Engineer: A loop tyrosine stands out at this site on the target, a Panacea domain-containing protein from Alphaproteobacteria.

The target sequence is: MERLLAAGGLTQFYGKMFLIYSGANTCIIGYDGNQEAKVMSTLRAARTIWNGCNGRVSNLSMQKLLYLSHMLELGAGRDGLVSQNFEAWDYGPVEPGLYHYLKAYGSNYIPDVFSSSAYDENDPEYESISEVIRQLGDVPASKLVAITHWEEGAWSKHYIPGMRRVTIPDEDILEEYNLRAKGA

The starting design, a 72-residue minibinder, is: MSSRSRLSSSESRKFLRYIFKKASNRGSMSKPKEAAKRIKKRKAKKDDDEDDEEDEDDLFFLKEFLSDLEEE

Backbone model:
């Protein structure tokens, strides 16, 4: 549902979609504080990762670092970091709203385009993100992809070659955390 | 009470080091390599017939993924 046509011609999937462009679709115009908070948390998490990497992070690496941070949050018993479910793409899990926000930059390092504030040391989300960056922030994207392709993991459970946009439910991401934590 | 809603930094560190070590010892690259072959075949078929946004998404990630492998 992130296509511009599906959103009634909206070019922005976050922000003001449910406020500005739905005159003909008033049933879509609910201001939902939970929806807005989830959109903001995805961009906050991305900003926090970007800061921790000193801006040296691509869209592909960002997606994998975000996914692993999200997995740690679920393992902690919290709600995770993203507004949309991850999807199983050829090169690992992708949060599609964030992907489309960043796709204009291709494979380059992401510039300073995050207007949201980052999490800080007073936020529990900061601890998960900071540890992911500390342990994996310098790891090449190809290795991060390999980490997410674990044969018993959530991505592998939902990935079908040649098929795209298959949703990865958060409960399967949490189950991957639980399975892998037993081995650790 | 939210004491169970936290992972210590030690637990998170142990988990992340473990999954990195497992991936490093067993680079399972068959699926990304098969995806690269499929994407390259589609690229060879002229992009003018490709109006699917998902094909562009694959090309961006493929290019970055291959660049990382060549650095090794």
């Amino acid at each position: 549902m992130e296509r511009l046509l599906a959103a009634g011609g909206l070019t922005q999937f976050y922000g003001k979609m449910f406020l500005i462009y739905s005159g003909a679709n008033t049933c879509i115009i609910g201001y939902d504080g939970n929806q807005e908070a989830k959109v903001m948390s995805t961009l906050r998490a991305a900003r926090t990762i970007w800061n921790g990497c000193n801006g040296r992070v691509s869209n592909l690496s960002m997606q994998k670092l975000l996914y692993l941070s999200h997995m740690l949050e679920l393992g902690a018993g919290r709600d995770g970091l993203v507004s949309q479910n991850f999807e199983a793409w050829d090169y690992g899990p992708v949060e599609p709203g964030l992907y489309h926000y960043l796709k204009a930059y291709g494979s380059n390092y992401i510039p300073d385009v995050f207007s949201s504030s980052a999490y800080d040391e007073n936020d529990p989300e900061y601890e998960s993100i900071s540890e992911v960056i500390r342990q994996l922030g310098d790891v090449p994207a190809s290795k991060l992809v390999a980490i997410t392709h674990w044969e018993e993991g959530a991505w592998s459970k939902h990935y079908i070659p040649g098929m795209r946009r298959v949703t990865i439910p958060d409960e399967d991401i949490l189950e991957e955390y639980n399975l892998r934590a037993k081995g650790a | 009470m939210s004491s169970r809603s936290r992972l210590s930094s030690s637990e998170s560190r142990k988990f992340l080091r473990y999954i990195f070590k497992k991936a490093s010892n067993r680079g399972s690259m068959s699926k990304p390599k098969e995806a690269a072959k499929r994407i390259k075949k589609r690229k060879a078929k002229k992009d003018d017939d490709e109006d699917d946004e998902e094909d562009e998404d694959d090309l961006f990630f493929l290019k970055e993924f291959l660049s990382d492998l060549e650095e090794e």

How do they meet?

Analyst: That tyrosine, the target's Tyr91, touches the binder's second and third helices. The binder's first helix lies along a largely greasy patch including target Leu72, Leu136 and Ile147. Every structure and outcome here is computed, not measured. Each mutant edits the binder and is compared with the incumbent, the best design so far.

Engineer: Explain what serine 12 to leucine with lysine 22 to glutamate does to binding.

Analyst: It enhances predicted binding, and this becomes the incumbent. Both edits sit in the first helix. Ser12 touches only target Glu131, while leucine also reaches Leu72 and Glu127. Lys22 has no steady partner, while glutamate forms a salt bridge with target Arg180 and rests against Trp150. Added burial and charge pairing could both contribute.

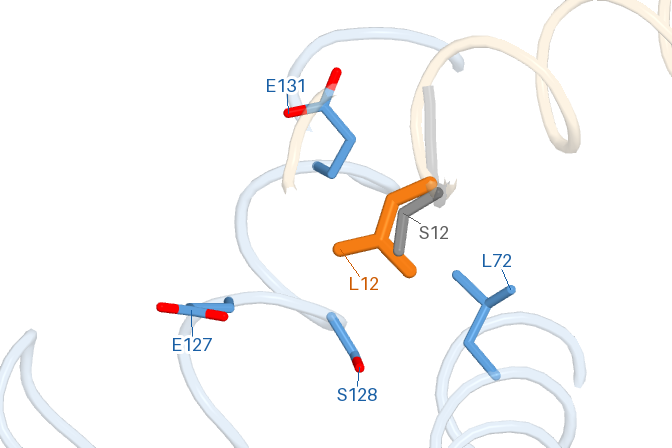
Serine 12 to leucine near target Leu72, Glu127 and Glu131, with the old side chain gray, the new orange and target residues blue. Only one of the repeated predictions is pictured each time, with dashes for its possible hydrogen bonds; the discussion ignores those that don't recur across predictions.

Engineer: If the binder carried glycine 27 to lysine, proline 32 to methionine and phenylalanine 60 to proline, would binding get stronger?

Analyst: Yes, it is predicted to, and all three carry forward. In the second helix, Met32 gives up proline's contacts with target Tyr91 but lies across Val145, Ala146 and His149, plausibly suiting its flexible, greasy chain. In the third, Pro60 settles against target Gly106 and Ser107, which phenylalanine only grazes. Position 27 has no steady contact either way. No edit can take sole credit.

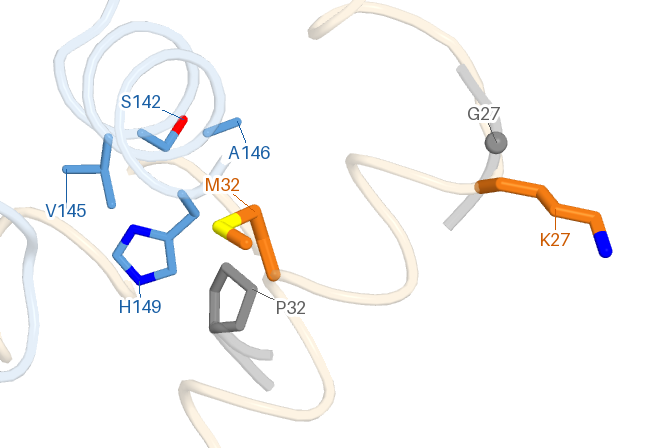
Proline 32 to methionine and glycine 27 to lysine, old binder overlaid on the new pose, with target Val145, Ala146 and His149.

Engineer: How does binding shift, if at all, with tyrosine 18 to tryptophan and glutamate 64 to arginine?

Analyst: It shifts sharply downward in the prediction. Trp18 keeps the first helix's contacts with target Gly183 and Ala184 and adds Arg180. Arg64, in the third helix, trades glutamate's hydrogen bond to target Ser58 for one to the Ser107 backbone. That site may prefer an acid, though tryptophan could share the blame.

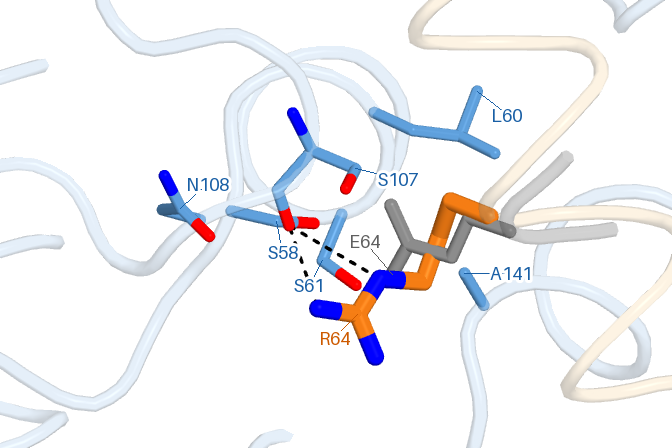
Glutamate 64 to arginine near target Ser58, Leu60 and Ser107.

Engineer: Do isoleucine 19 to histidine, glutamate 54 to tyrosine and phenylalanine 61 to isoleucine improve or spoil binding?

Analyst: They spoil modelled binding badly. The pose shifts: polar His19 leaves target Ile147 and Arg180 for Trp150. Ile61 abandons phenylalanine's pocket of target Asn59, Leu60, Tyr91 and Tyr99 for Gly106. Tyr54 loses a salt bridge to target Arg165 and moves against Tyr91 and Tyr99. Disturbing hydrophobic anchors on separate helices probably unseats the binder.

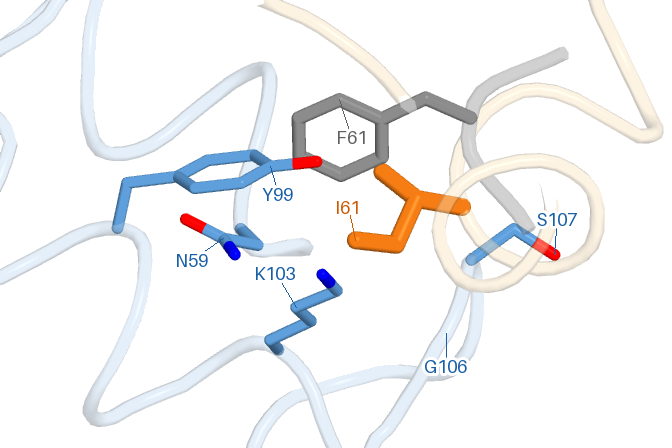
Phenylalanine 61 to isoleucine, old binder overlaid on the new pose, with target Asn59, Tyr99 and Gly106.

Engineer: Is arginine 17 to threonine with aspartate 68 to serine bad news for binding?

Analyst: No, it's predicted good news, and this is the new incumbent. Thr17 loses arginine's hydrogen bond to target Gln135. Ser68, late in the third helix, keeps aspartate's bonds to the backbone of target Ala141 and Ser142 and bonds further with Ser142. A small hydroxyl seems to fit that helix start well, though the edits aren't separated.

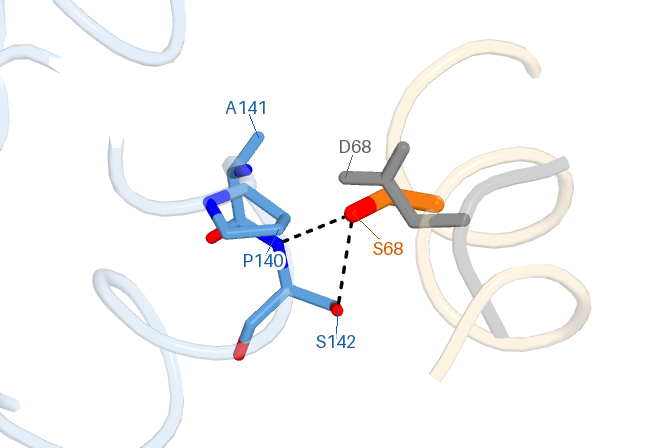
Aspartate 68 to serine beside target Pro140, Ala141 and Ser142.

Engineer: Explain what isoleucine 39 to alanine with glutamate 64 to aspartate does.

Analyst: It impairs predicted binding. Ile39, in the second helix, covers target Asp90 and Tyr91, whereas alanine hardly reaches Tyr91. Asp64 still bonds to target Ser58 but exchanges Ala141 for Ser107. Either shortened side chain may fit less snugly.

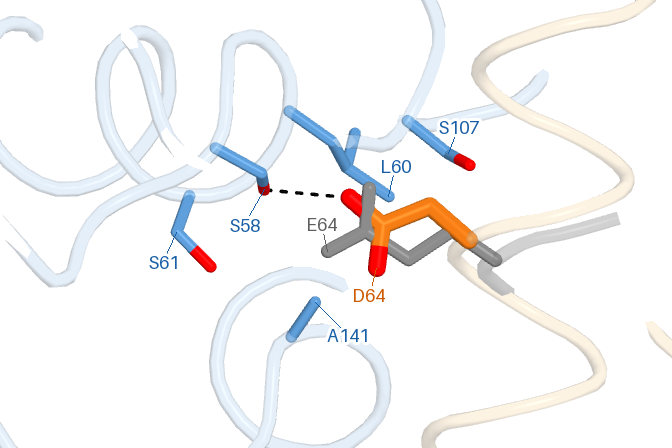
Glutamate 64 to aspartate near target Ser58, Ser107 and Ala141.

Engineer: With alanine 35 to isoleucine and leucine 69 to phenylalanine, would binding strengthen?

Analyst: No, it is expected to weaken instead. Ile35 only brushes target His149, and Phe69 touches Ser142 just as leucine does. The added bulk buys little, and binder Ser68 loses its bond to target Ala141, perhaps through crowding.

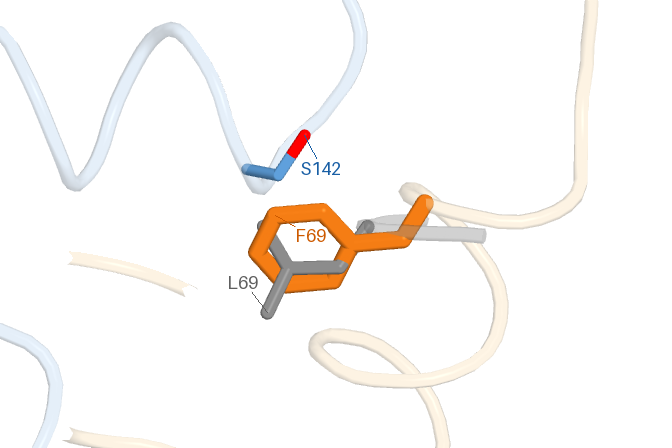
Leucine 69 to phenylalanine beside target Ser142.

Engineer: How does binding shift with isoleucine 39 to alanine, aspartate 57 to leucine and glutamate 64 to aspartate?

Analyst: Downward, in the prediction. Ala39 again uncovers target Tyr91, and Asp64 keeps its bond to Ser58. Leu57, in the third helix, retains a backbone bond to target Tyr99 but loses aspartate's salt bridge with Lys103. The other two edits already fare worse together, so leucine's own cost is unclear.

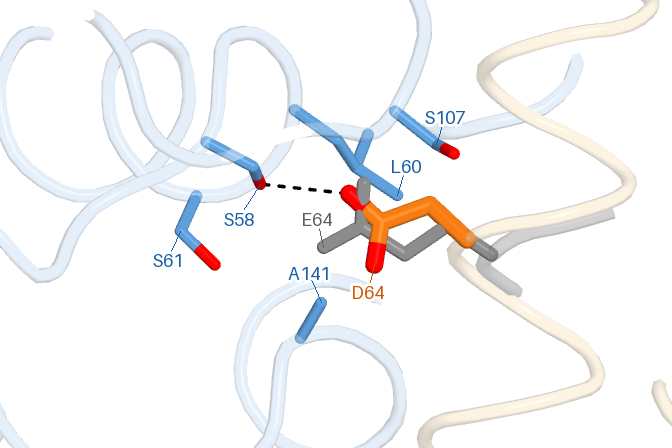
Glutamate 64 to aspartate with target Ser58, Leu60 and Ala141.

Engineer: Do methionine 32 to glycine and serine 68 to asparagine improve or spoil binding?

Analyst: They spoil predicted binding severely. Glycine gives up methionine's hold on target Val145, Ala146 and His149, and may loosen the helix. Asn68 loses serine's hydrogen bonds to target Ala141 and Ser142. Either loss could matter.

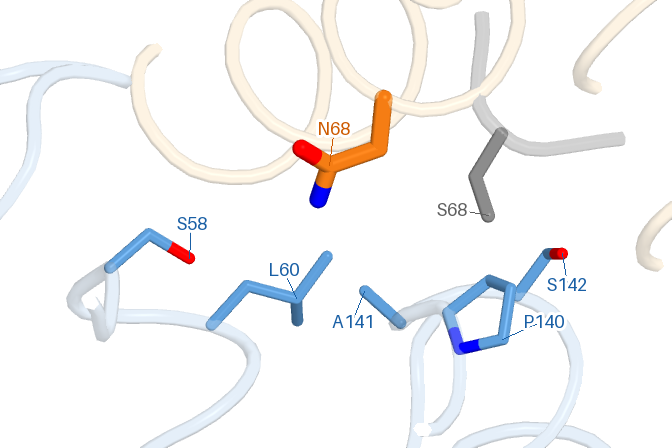
Serine 68 to asparagine near target Ala141 and Ser142.

Engineer: Is leucine 16 to isoleucine with glutamate 54 to tyrosine bad news?

Analyst: No, it's predicted to be neither good nor bad, so the incumbent stays. Ile16 keeps leucine's contacts with target Leu72, Glu131, Val132 and Gln135, adding Leu136. Tyr54 still leans on target Arg164 but loses the salt bridge. Both changes seem tolerated, unless they offset each other.

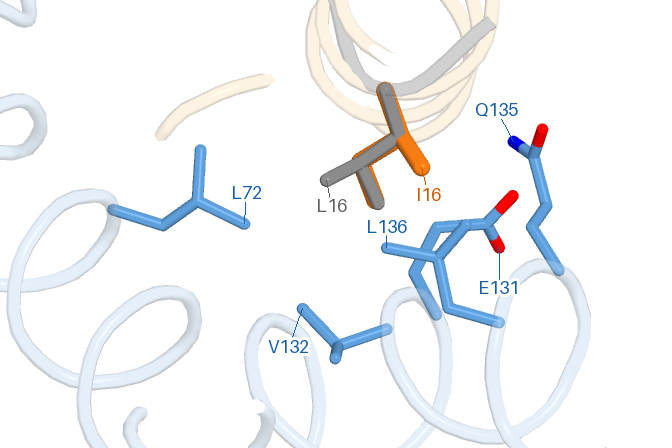
Leucine 16 to isoleucine among target Leu72, Val132 and Leu136.

Engineer: Explain what threonine 17 to histidine with phenylalanine 61 to asparagine does.

Analyst: It impairs modelled binding. His17 loses only a faint touch on target Gln135. Asn61 keeps target Leu60 and Tyr91 but loses Asn59 and Tyr99. A small polar group underfilling this aromatic pocket is the likelier cause.

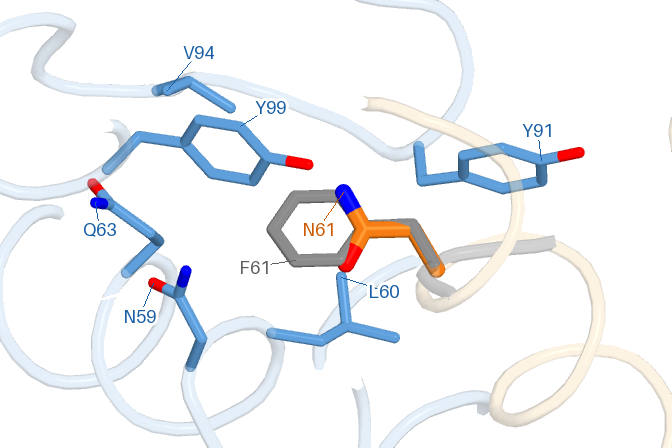
Phenylalanine 61 to asparagine among target Leu60, Tyr91 and Tyr99.

Engineer: Would leucine 12 to alanine with leucine 69 to phenylalanine strengthen binding?

Analyst: No, the prediction is weaker binding. Ala12, like the original serine, reaches target Glu131 but not Leu72 or Glu127, which suggests leucine's length is useful. Phe69 again finds only target Ser142 and may also contribute.

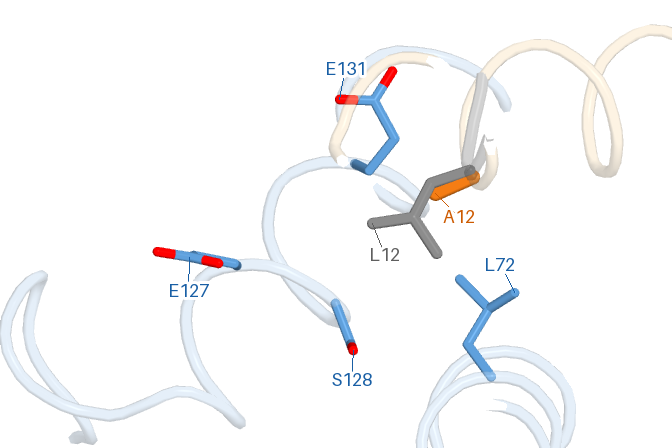
Leucine 12 to alanine near target Leu72, Glu127 and Glu131.

Engineer: How does binding shift with phenylalanine 15 to leucine and serine 24 to glutamate?

Analyst: Predicted binding shifts downward. In the first helix, Leu15 keeps target Tyr177 and Arg180 but loses the ring's reach to Met71, Leu72 and Ala181. Glu24 gains a salt bridge with target Lys143, apparently too little to compensate.

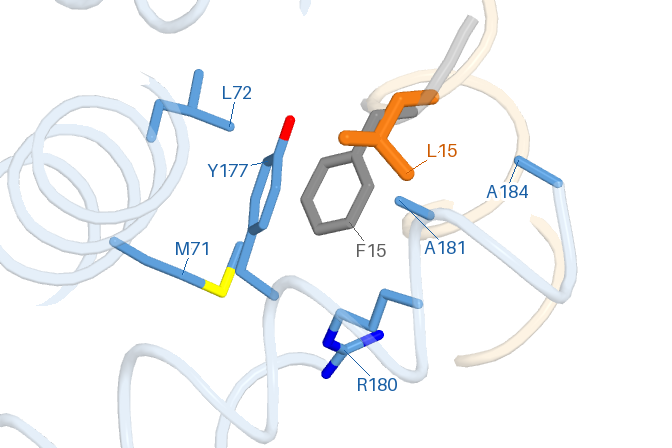
Phenylalanine 15 to leucine among target Met71, Leu72, Tyr177 and Arg180.

Engineer: Do isoleucine 19 to methionine, aspartate 57 to leucine and aspartate 58 to glutamine improve or spoil binding?

Analyst: They greatly spoil predicted binding. Met19 adds contacts with target Leu68 and Met71, and Gln58 replaces a like-charge approach to target Asp90 with a bond to its backbone. However, Gln58 leaves target Tyr91, Leu57 loses Lys103, and binder Glu22 loses target Arg180. The lost salt bridges may matter, but the contacts don't fully explain so large a drop.

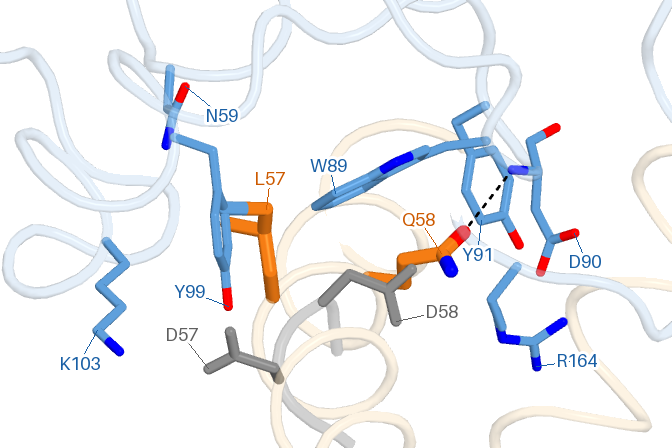
Aspartate 58 to glutamine and aspartate 57 to leucine near target Trp89, Asp90, Tyr99 and Lys103.

Engineer: Is leucine 16 to phenylalanine with isoleucine 39 to lysine bad news?

Analyst: Yes, very bad news for computed binding. Phe16 touches the same target residues as the tolerated isoleucine, but its bulk may displace neighbours: binder Leu12 loses target Glu127. Lys39 pairs with target Asp90 yet stops covering Tyr91, where a greasy side chain may serve better.

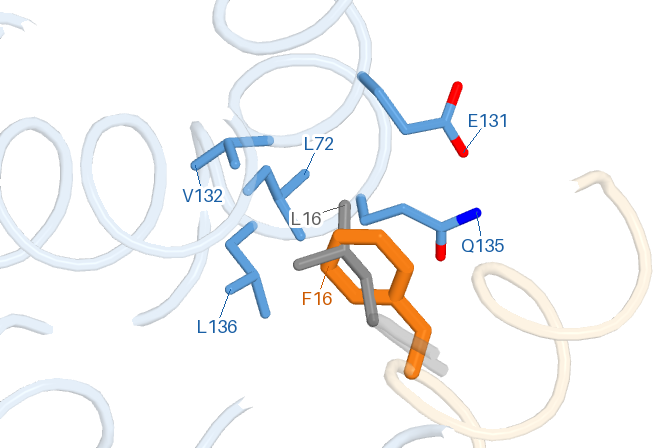
Leucine 16 to phenylalanine among target Leu72, Val132 and Leu136.

Engineer: Explain what arginine 42 to alanine, glutamate 54 to tyrosine and phenylalanine 61 to tyrosine do.

Analyst: They heavily impair predicted binding. Ala42 removes the second helix's arginine bridge to target Asp90, and Tyr54 drops the bridge to Arg164. Tyr61 gains a hydrogen bond to target Asn59 and contacts with Trp89 and Val94. Since Tyr54 seems tolerable elsewhere, suspicion falls on losing arginine or burying a hydroxyl.

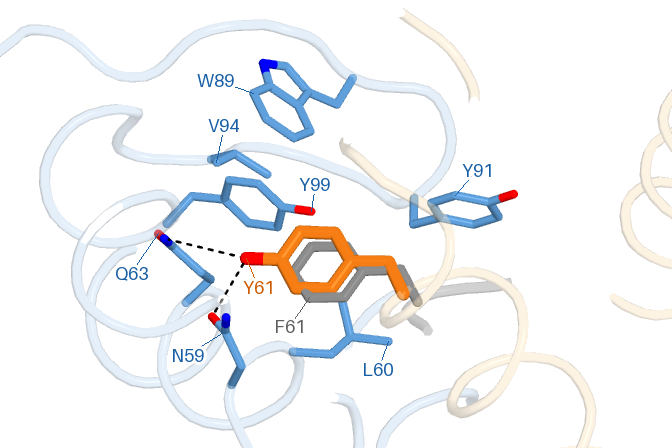
Phenylalanine 61 to tyrosine among target Asn59, Trp89, Tyr91 and Tyr99.

Engineer: Would aspartate 52 to proline with serine 68 to glutamate strengthen binding?

Analyst: No, it is predicted to weaken. Position 52, in a loop, has no steady target contact either way. Glu68 still bonds to target Ala141 and Ser142 and adds Pro140, though serine's own backbone bond disappears. The contacts offer no clear explanation; proline might constrain the loop.

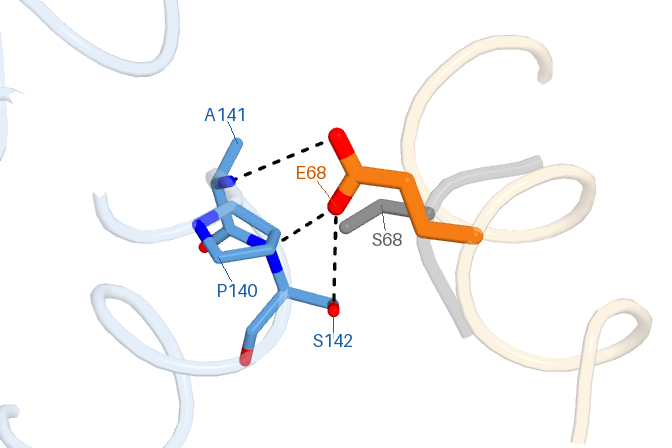
Serine 68 to glutamate beside target Pro140, Ala141 and Ser142.

Engineer: How does binding shift with aspartate 57 to threonine and phenylalanine 61 to asparagine?

Analyst: Steeply downward, as modelled. Thr57 loses target Tyr99 and Lys103, and Asn61 holds only Tyr91. The fall exceeds that of the other Asn61 mutant, suggesting that Asp57 helps secure this helix.

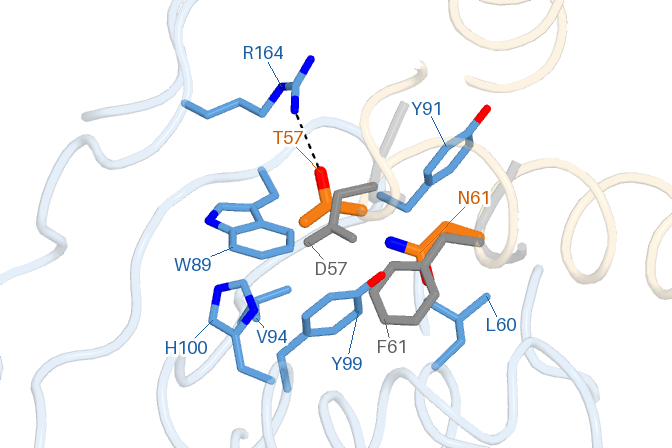
Phenylalanine 61 to asparagine and aspartate 57 to threonine near target Tyr91 and Tyr99.

Engineer: Which design is best overall?

Analyst: The incumbent carrying Leu12, Thr17, Glu22, Lys27, Met32, Pro60 and Ser68. Its predicted binding is far better than the start's, with a confidently modelled interface.

Its sequence is: MSSRSRLSSSELRKFLTYIFKEASNRKSMSKMKEAAKRIKKRKAKKDDDEDDEEDEDDLPFLKEFLSSLEEE

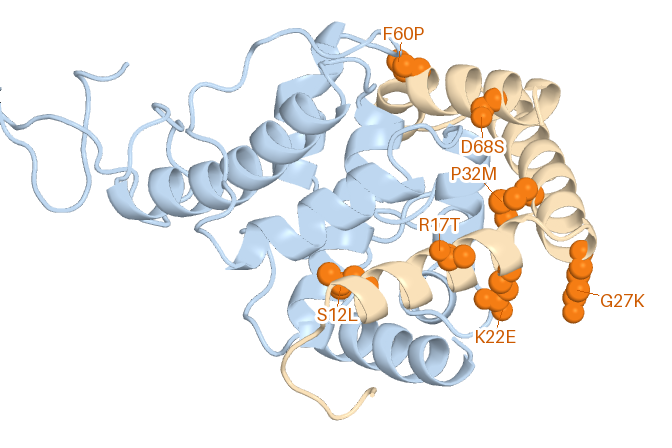
The final complex, target pale blue and binder pale orange, with side chains that differ from the start as orange spheres.

Engineer: What does this target want from a binder?

Analyst: Edits come in groups, so individual preferences are inferences. The predictions favor a greasy first helix: Leu12, aromatic Phe15 and leucine or isoleucine at 16 around target Leu72, and Ile19 against Ile147. They favor Met32 across target Val145 and His149, Ile39 over Tyr91, Phe61 between Tyr91 and Tyr99, and compact Pro60 against Gly106.

Around that core, they favor binder Glu22 paired with target Arg180, Arg42 with Asp90, and Asp57 with Lys103, plus Glu64 bonding to target Ser58 and a small Ser68 at Ala141 and Ser142. They disfavor shrinking the hydrophobic anchors, making them polar, reversing the charge at 64, or adding bulk at 16 or 69, even when a substitution brings new contacts.